# Designing a minibinder for a Bacillota methyltransferase

The target is a methyltransferase from Bacillota, or possibly one domain of it. Its binding site is a mostly helical surface that mixes hydrophobic and charged side chains. All structures and binding effects described here were computed, not observed.

Target sequence: MRIGEFSKRNKVSIETVRHYIDLGLIIPYKNGAQYEFNEKCQKEIESILELKALGFTLNEIKSIFLYETLGKLSVNEKIMFYMIYLI

Starting binder sequence: DEEEEEELEEEDREELEELLEEAEELLEAVEEGNVEYSAAELREIVYEMAGEVVKIARKLGKFTSRMREVLKILNKIKRLI

The 81-residue binder initially met the site through its third and fourth helices and the loop between them. Each mutant was built on the working design, the best one up to that point. Mutations always refer to the binder.

## 1. E44H + Y47Q + R68H + L74V

Binder Y47 lay across target E60, S63, I64 and Y67, and binder R68 formed a salt bridge with target E50. Binder E44 and L74 only grazed the target.

The predicted consequence was much weaker binding, and the starting binder stayed. Binder H44 hydrogen-bonded to target Y67, but Q47 retained only its Y67 contact, and H68 offered a hydrogen bond in place of the salt bridge. Losing both aromatic coverage and a charge pair may explain the drop.

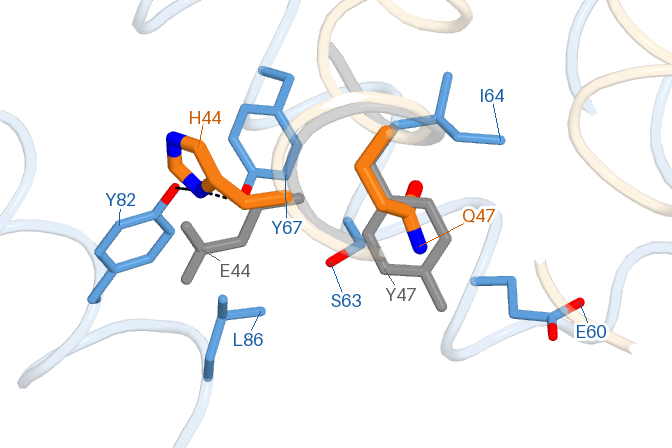
Y47Q and E44H near target E60, S63, I64, Y67 and Y82, with old side chains gray, new ones orange and target residues blue. Here and below, any dashes link polar atoms that lie close in one sampled model; only those that persist from model to model count as bonds in the text.

## 2. F63Y + N75S

Binder F63 rested on target S47 and E50. Binder N75 hydrogen-bonded to the backbone of target L54 and touched G55 and F56.

The resulting complex was likely tighter, and this mutant became the working design. Binder Y63 kept its packing and added a hydrogen bond to target S47, while S75 preserved the backbone bond. The tyrosine hydroxyl plausibly helped, though neither mutation was tested alone.

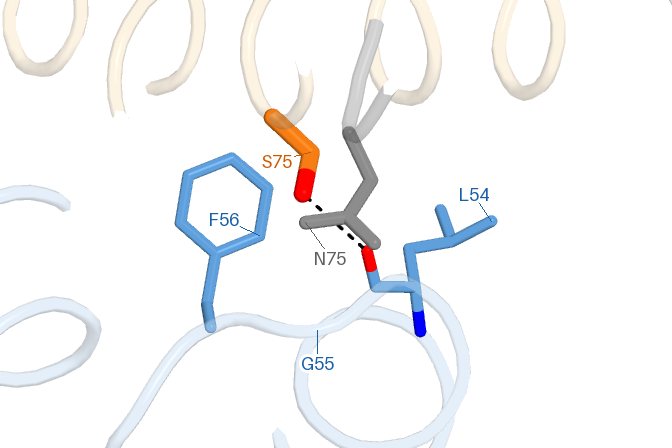
N75S beside target L54, G55 and F56.

## 3. E41Q + I45L + E48M + K55R

Binder E48 touched target Y67 and paired with target K78. Binder K55 brushed target E68, while E41 and I45 had no lasting contacts.

Introducing these mutations increased predicted affinity, and all were carried forward. Binder M48 exchanged the salt bridge for packing against target Y67 and L73. Binder Q41 reached target Y85, R55 reached G71, and L45 grazed F81 and Y82. Broader coverage of this largely nonpolar region may have outweighed the lost charge pair.

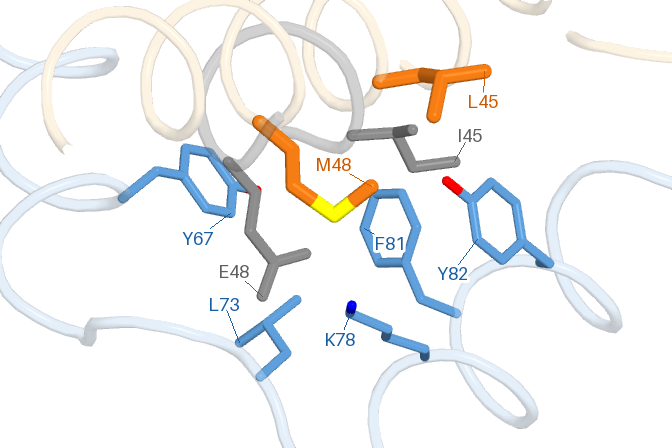
E48M and I45L near target Y67, L73, K78, F81 and Y82.

## 4. E15H + V35S

Binder E15 formed a salt bridge with target K72, and binder V35 had no steady partner.

The binding outlook was likely neutral, so the working design stood. Neither new residue held a contact, suggesting that this salt bridge contributed little.

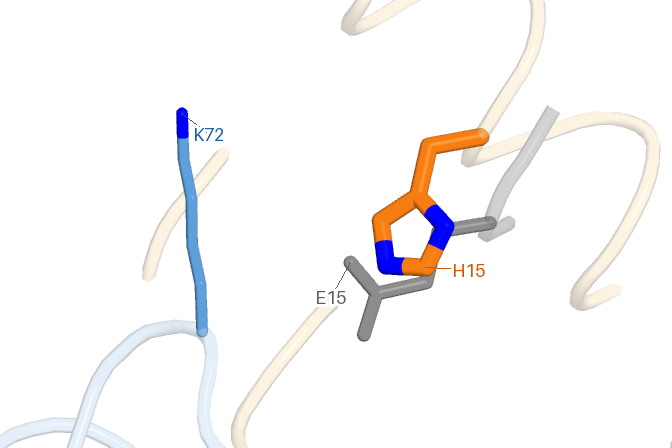
E15H with target K72.

## 5. Y37L + Q41E + M48E + Y63F

Binder Q41 touched target Y85, M48 lay against Y67 and L73, and Y63 hydrogen-bonded to S47. Binder Y37 made no regular contact.

Against the working design, this mutant likely lost on binding and was dropped. The three reversions removed the contacts with target Y85 and L73 and the bond to S47, while binder L37 added nothing. Those losses probably combined, and their separate costs were unresolved.

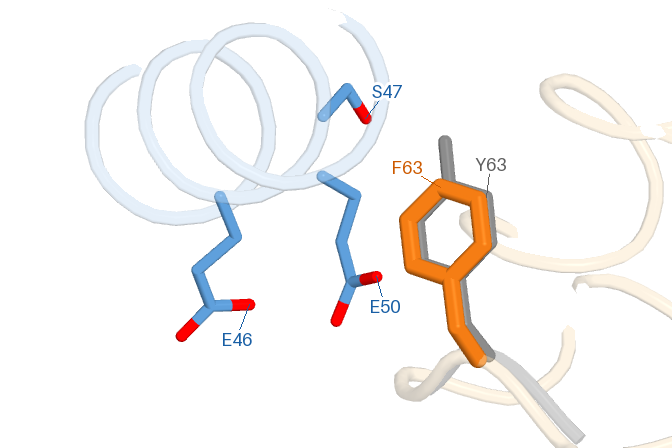
Y63F beside target E46, S47 and E50.

## 6. E15H + E36K + E52Q

Binder E15 paired with target K72, and E52 skimmed target G71, K72 and L73. Binder E36 was unengaged.

Relative to the working design, the predicted association was essentially unaltered, and nothing was adopted. Binder Q52 gained a hydrogen bond to the backbone of target G71, H15 lost the salt bridge, and K36 found no partner. These changes may have been minor or may have cancelled.

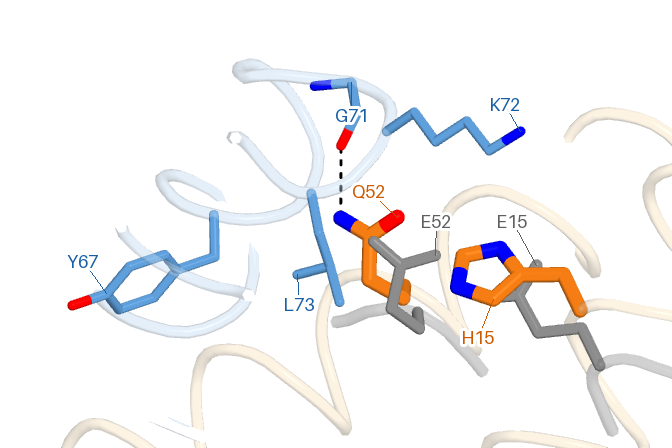
E52Q and E15H near target Y67, G71, K72 and L73.

## 7. Y37I + A50F + Y63R + L71F

Binder A50 touched target I64, L71 sat against L51 and L54, and Y63 engaged S47 and E50. Binder Y37 had no stable partner.

The modelled consequence was weaker binding, so the working design remained. The pose shifted: binder F50 spread over target L51, L54, F56 and I64, while F71 moved to E50. Binder I37 reached target Y85, and R63 paired with target E50 as binder R68 lost that bridge. The added bulk may have disturbed the fit despite making new contacts.

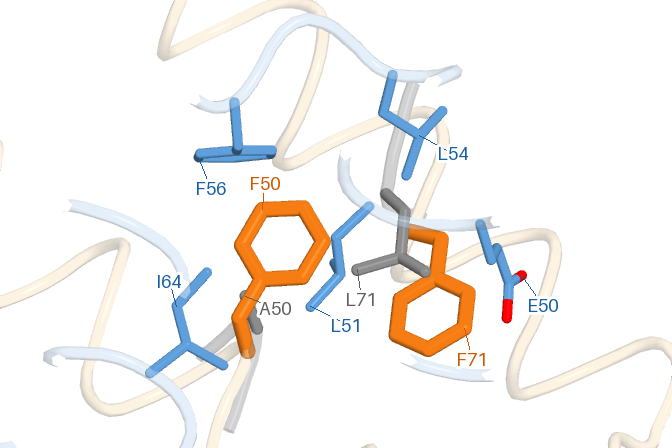
A50F and L71F near target E50, L51, L54, F56 and I64.

## 8. E44D + E52L + L71F + L74I

Binder E44 hydrogen-bonded to target Y67, and L71 contacted target L51 and L54. Binder E52 and L74 made only glancing contacts.

This complex was likely far looser, and the mutant was discarded. Binder F71 kept both leucine contacts and L52 reached target K78, but D44 lost the hydrogen bond. Binder R58 also lost its contacts with target S47 and E68. Aspartate may have been too short, although it could not be blamed alone.

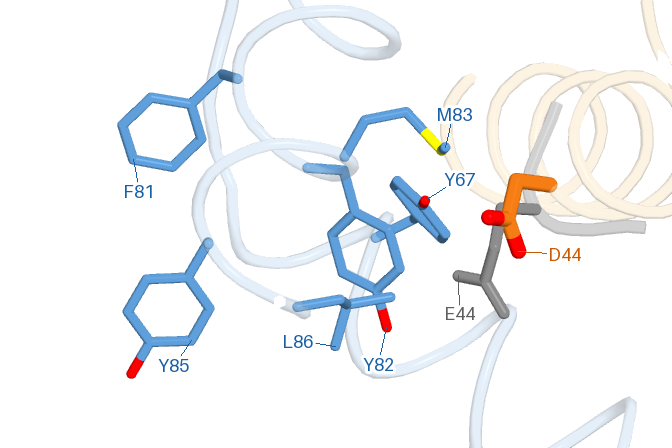
E44D with target Y67, F81, Y82, M83, Y85 and L86.

## 9. E44N + Y47E + E52D + Y63F

Binder E44, Y47 and Y63 hydrogen-bonded to target Y67, E60 and S47, respectively. Binder E52 lightly touched the stretch around target K72.

Introducing this set decreased predicted affinity, and it was not kept. All three bonds disappeared, and binder E47 placed a negative charge near target E60. A new bond from binder E47 to target S63 and a salt bridge from binder D52 to target K78 apparently failed to compensate.

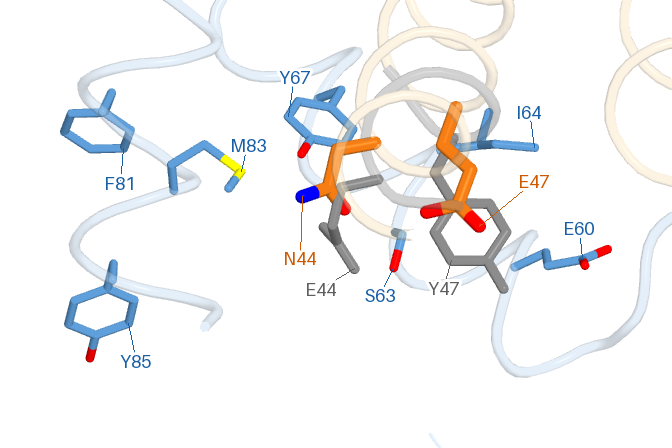
Y47E and E44N near target E60, S63, I64 and Y67.

## 10. Y47N + Y63H + K78H

Binder Y47 covered the patch around target I64, and Y63 bonded to target S47. Binder K78 paired with target E60, touched F56 and bonded to the G55 backbone.

The binding outlook was likely negative, leaving the working design in place. The binder docked differently, with N47 at target Y67 and E68, H63 around L54 to E60, and H78 on Y67. The replaced residues may together have fixed the earlier orientation.

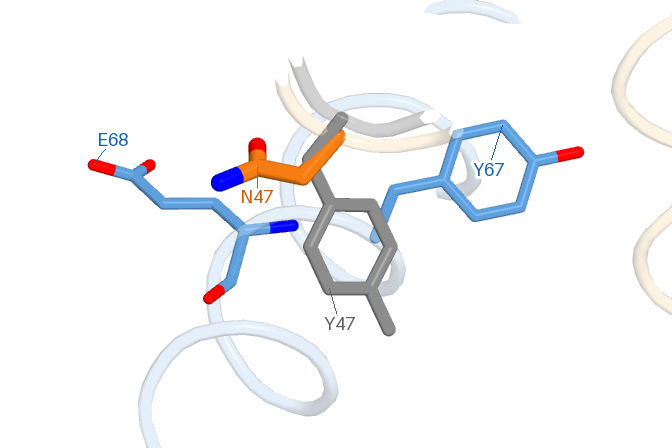
Y47N near target Y67 and E68, with the old binder laid onto the new pose.

## 11. E22Q + E52Q + R58V + K72R

Binder R58 bonded to the backbone of target K43, touched E44 and F65, hydrogen-bonded to S47 and paired with E68. Binder K72 rested on target L54, E52 grazed the region around G71, and E22 was free.

Against the working design, this mutant likely won on binding and replaced it. Binder Q52 bonded to the backbone at target Y67 and G71, and Q41 gained a bond to the L86 backbone. Binder R72 kept its packing, Q22 stayed free, and V58 retained only target K43. Given that loss, the contacts did not clearly explain the gain.

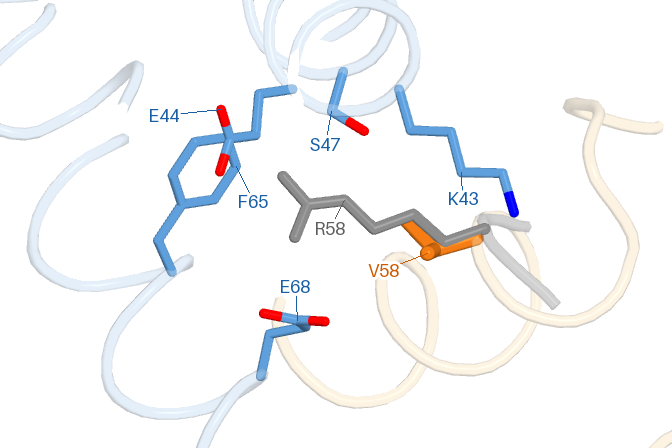
R58V with target K43, E44, S47, F65 and E68.

## 12. Y47R + V54R + R55H + Y63Q

Binder Y47 and Y63 hydrogen-bonded to target E60 and S47. Binder V54 touched target E68, and R55 lay against G71 and K72.

Relative to the working design, the predicted association weakened greatly, and the mutant was set aside. Binder R54 paired with target E68, which H55 also contacted. Binder R47 and Q63 bonded instead to target S63 and E50. These flexible polar side chains probably substituted poorly for two rigid rings.

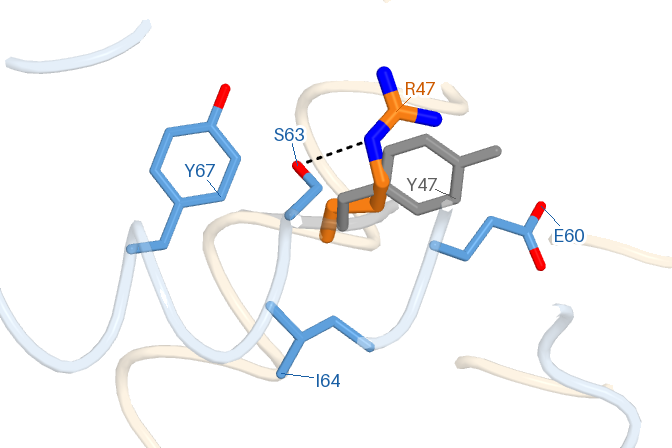
Y47R beside target E60, S63, I64 and Y67.

## 13. Y37W + Y47F + R68Y + L71Y

Binder Y37 now touched target L86. Binder Y47 bonded to target E60, R68 paired with E50, and L71 contacted L51 and L54.

The predicted consequence was far weaker binding, so nothing was carried forward. No reliable pose emerged from which to read contacts. Removing a hydroxyl and a charge while adding bulk could all have contributed.

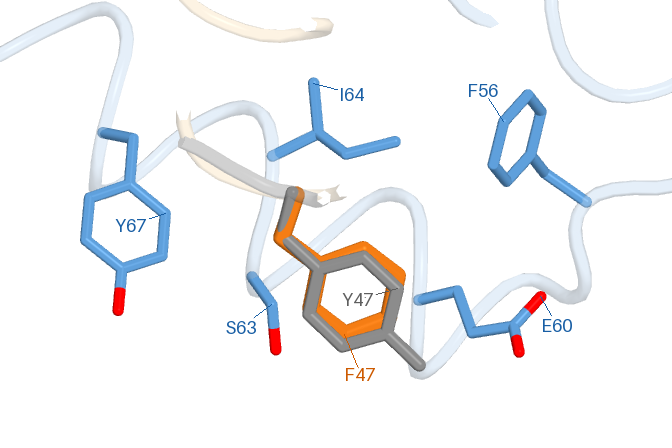
Y47F near target F56, E60, S63, I64 and Y67, with the mutant laid onto the earlier design's pose.

## 14. G51A + Y63F + S75A

Binder G51 lay just within reach of target I64, Y67 and E68. Binder Y63 bonded to target S47, and S75 to the L54 backbone.

The complex was likely looser, and the working design held. Binder A51 packed against all three neighbors, but F63 and A75 lacked the hydroxyls for their hydrogen bonds. Those losses were a plausible cause, as was crowding by the new methyl group.

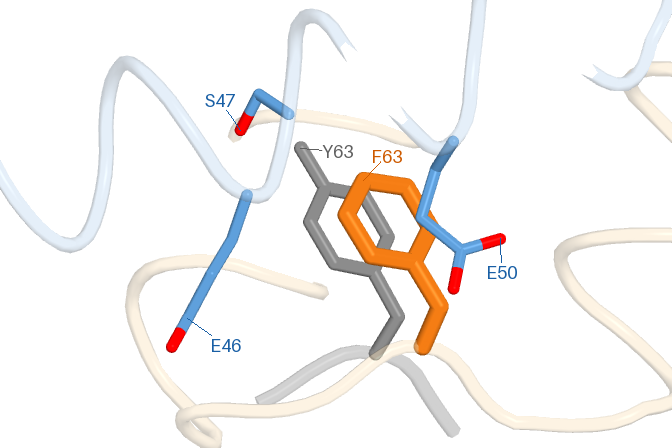
Y63F with target E46, S47 and E50.

## 15. E36K + Y37L + V58R

Binder Y37 touched target L86, V58 contacted only K43, and E36 had no steady partner.

Introducing these mutations increased predicted affinity, giving a new working design. Binder R58 recovered its network with target E44, S47, F65 and E68. Binder K36 made backbone bonds with target L86 and I87, and L37 packed against Y82 and L86. Both loop mutations had appeared earlier without making contacts, so their value probably depended on context.

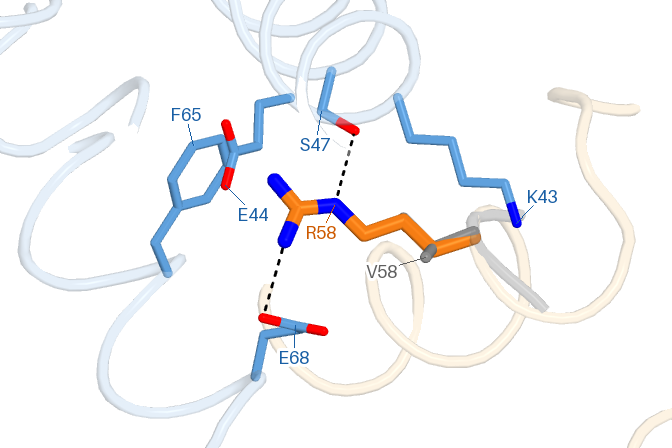
V58R among target K43, E44, S47, F65 and E68.

## 16. Q41Y + E44A + R68Q + R79Y

Binder E44 now hydrogen-bonded to target Y67 and Y82 and paired with target K78. Binder Q41 touched target Y82, R68 paired with E50, and R79 grazed L54.

The binding outlook was likely strongly negative, and the mutant was dropped. The pose shifted, with binder A44 and Y41 scarcely reaching the target. Binder Q68 hydrogen-bonded to target E50, and Y79 to the G55 backbone. These bonds probably could not replace the glutamate's network and the arginine's salt bridge.

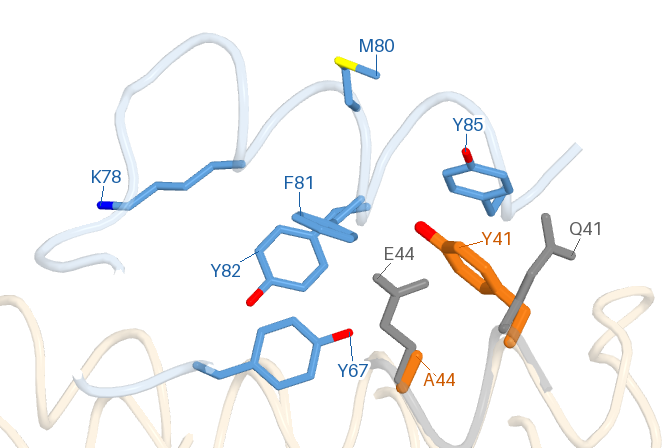
E44A and Q41Y near target Y67, K78, M80, F81, Y82 and Y85.

## 17. E5D + A23S + N34T + V35T

Binder N34 rested on target I87, and V35 brushed L86. Binder E5 and A23 had no lasting contacts.

Against the working design, this mutant likely tied on binding and was not adopted. Binder T35 bonded to the backbone of target L86, while T34 loosened its contact with I87, possibly an even trade. Binder D5 and S23 remained unengaged.

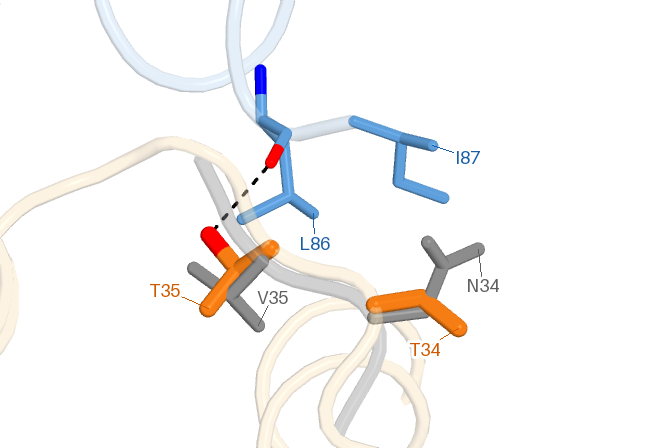
N34T and V35T beside target L86 and I87.

## The final design

Mutant 15 was the best overall, with a confidently modelled interface and far better predicted binding than the start. It carried E22Q + E36K + Y37L + E41Q + I45L + E48M + E52Q + K55R + F63Y + K72R + N75S.

Final binder sequence: DEEEEEELEEEDREELEELLEQAEELLEAVEEGNVKLSAAQLRELVYMMAGQVVRIARKLGKYTSRMREVLRILSKIKRLI

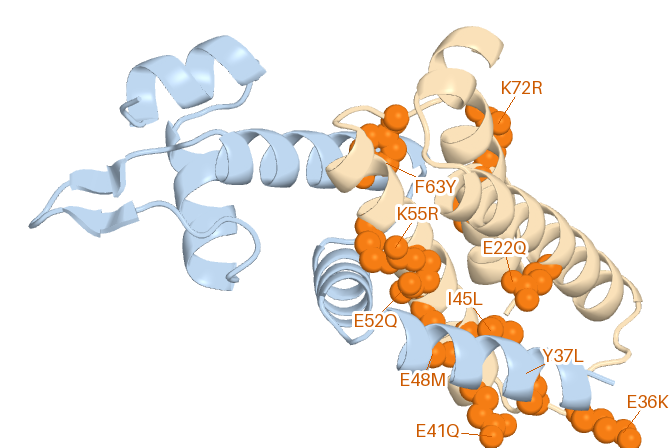
The final complex, with the target pale blue, the binder pale orange and side chains that differ from the start shown as orange spheres.

## What this target wants

Mutations always came in groups, so preferences at single positions are inferences. The predictions favored tyrosine at binder 47, covering target I64 and Y67 and bonding to E60, and at binder 63, bonding to target S47. They also favored binder E44 reaching target Y67, K78 and Y82, and binder R68 paired with target E50. Every mutant replacing one of these four had weaker predicted binding.

Aliphatic side chains suited the nonpolar surfaces: binder L37, L45 and M48 around target Y82, and L71 against target L51 and L54. Binder Q52 and S75 supplied hydrogen bonds to the target backbone, and binder K78 paired with target E60. Arginine at binder 58 made many contacts, but one improved design lacked it.

The predictions argued against aromatic bulk at binder 71, shorter side chains at 44, and a negative charge at 47 beside target E60. New contacts generally did not rescue mutants that gave up the central ones.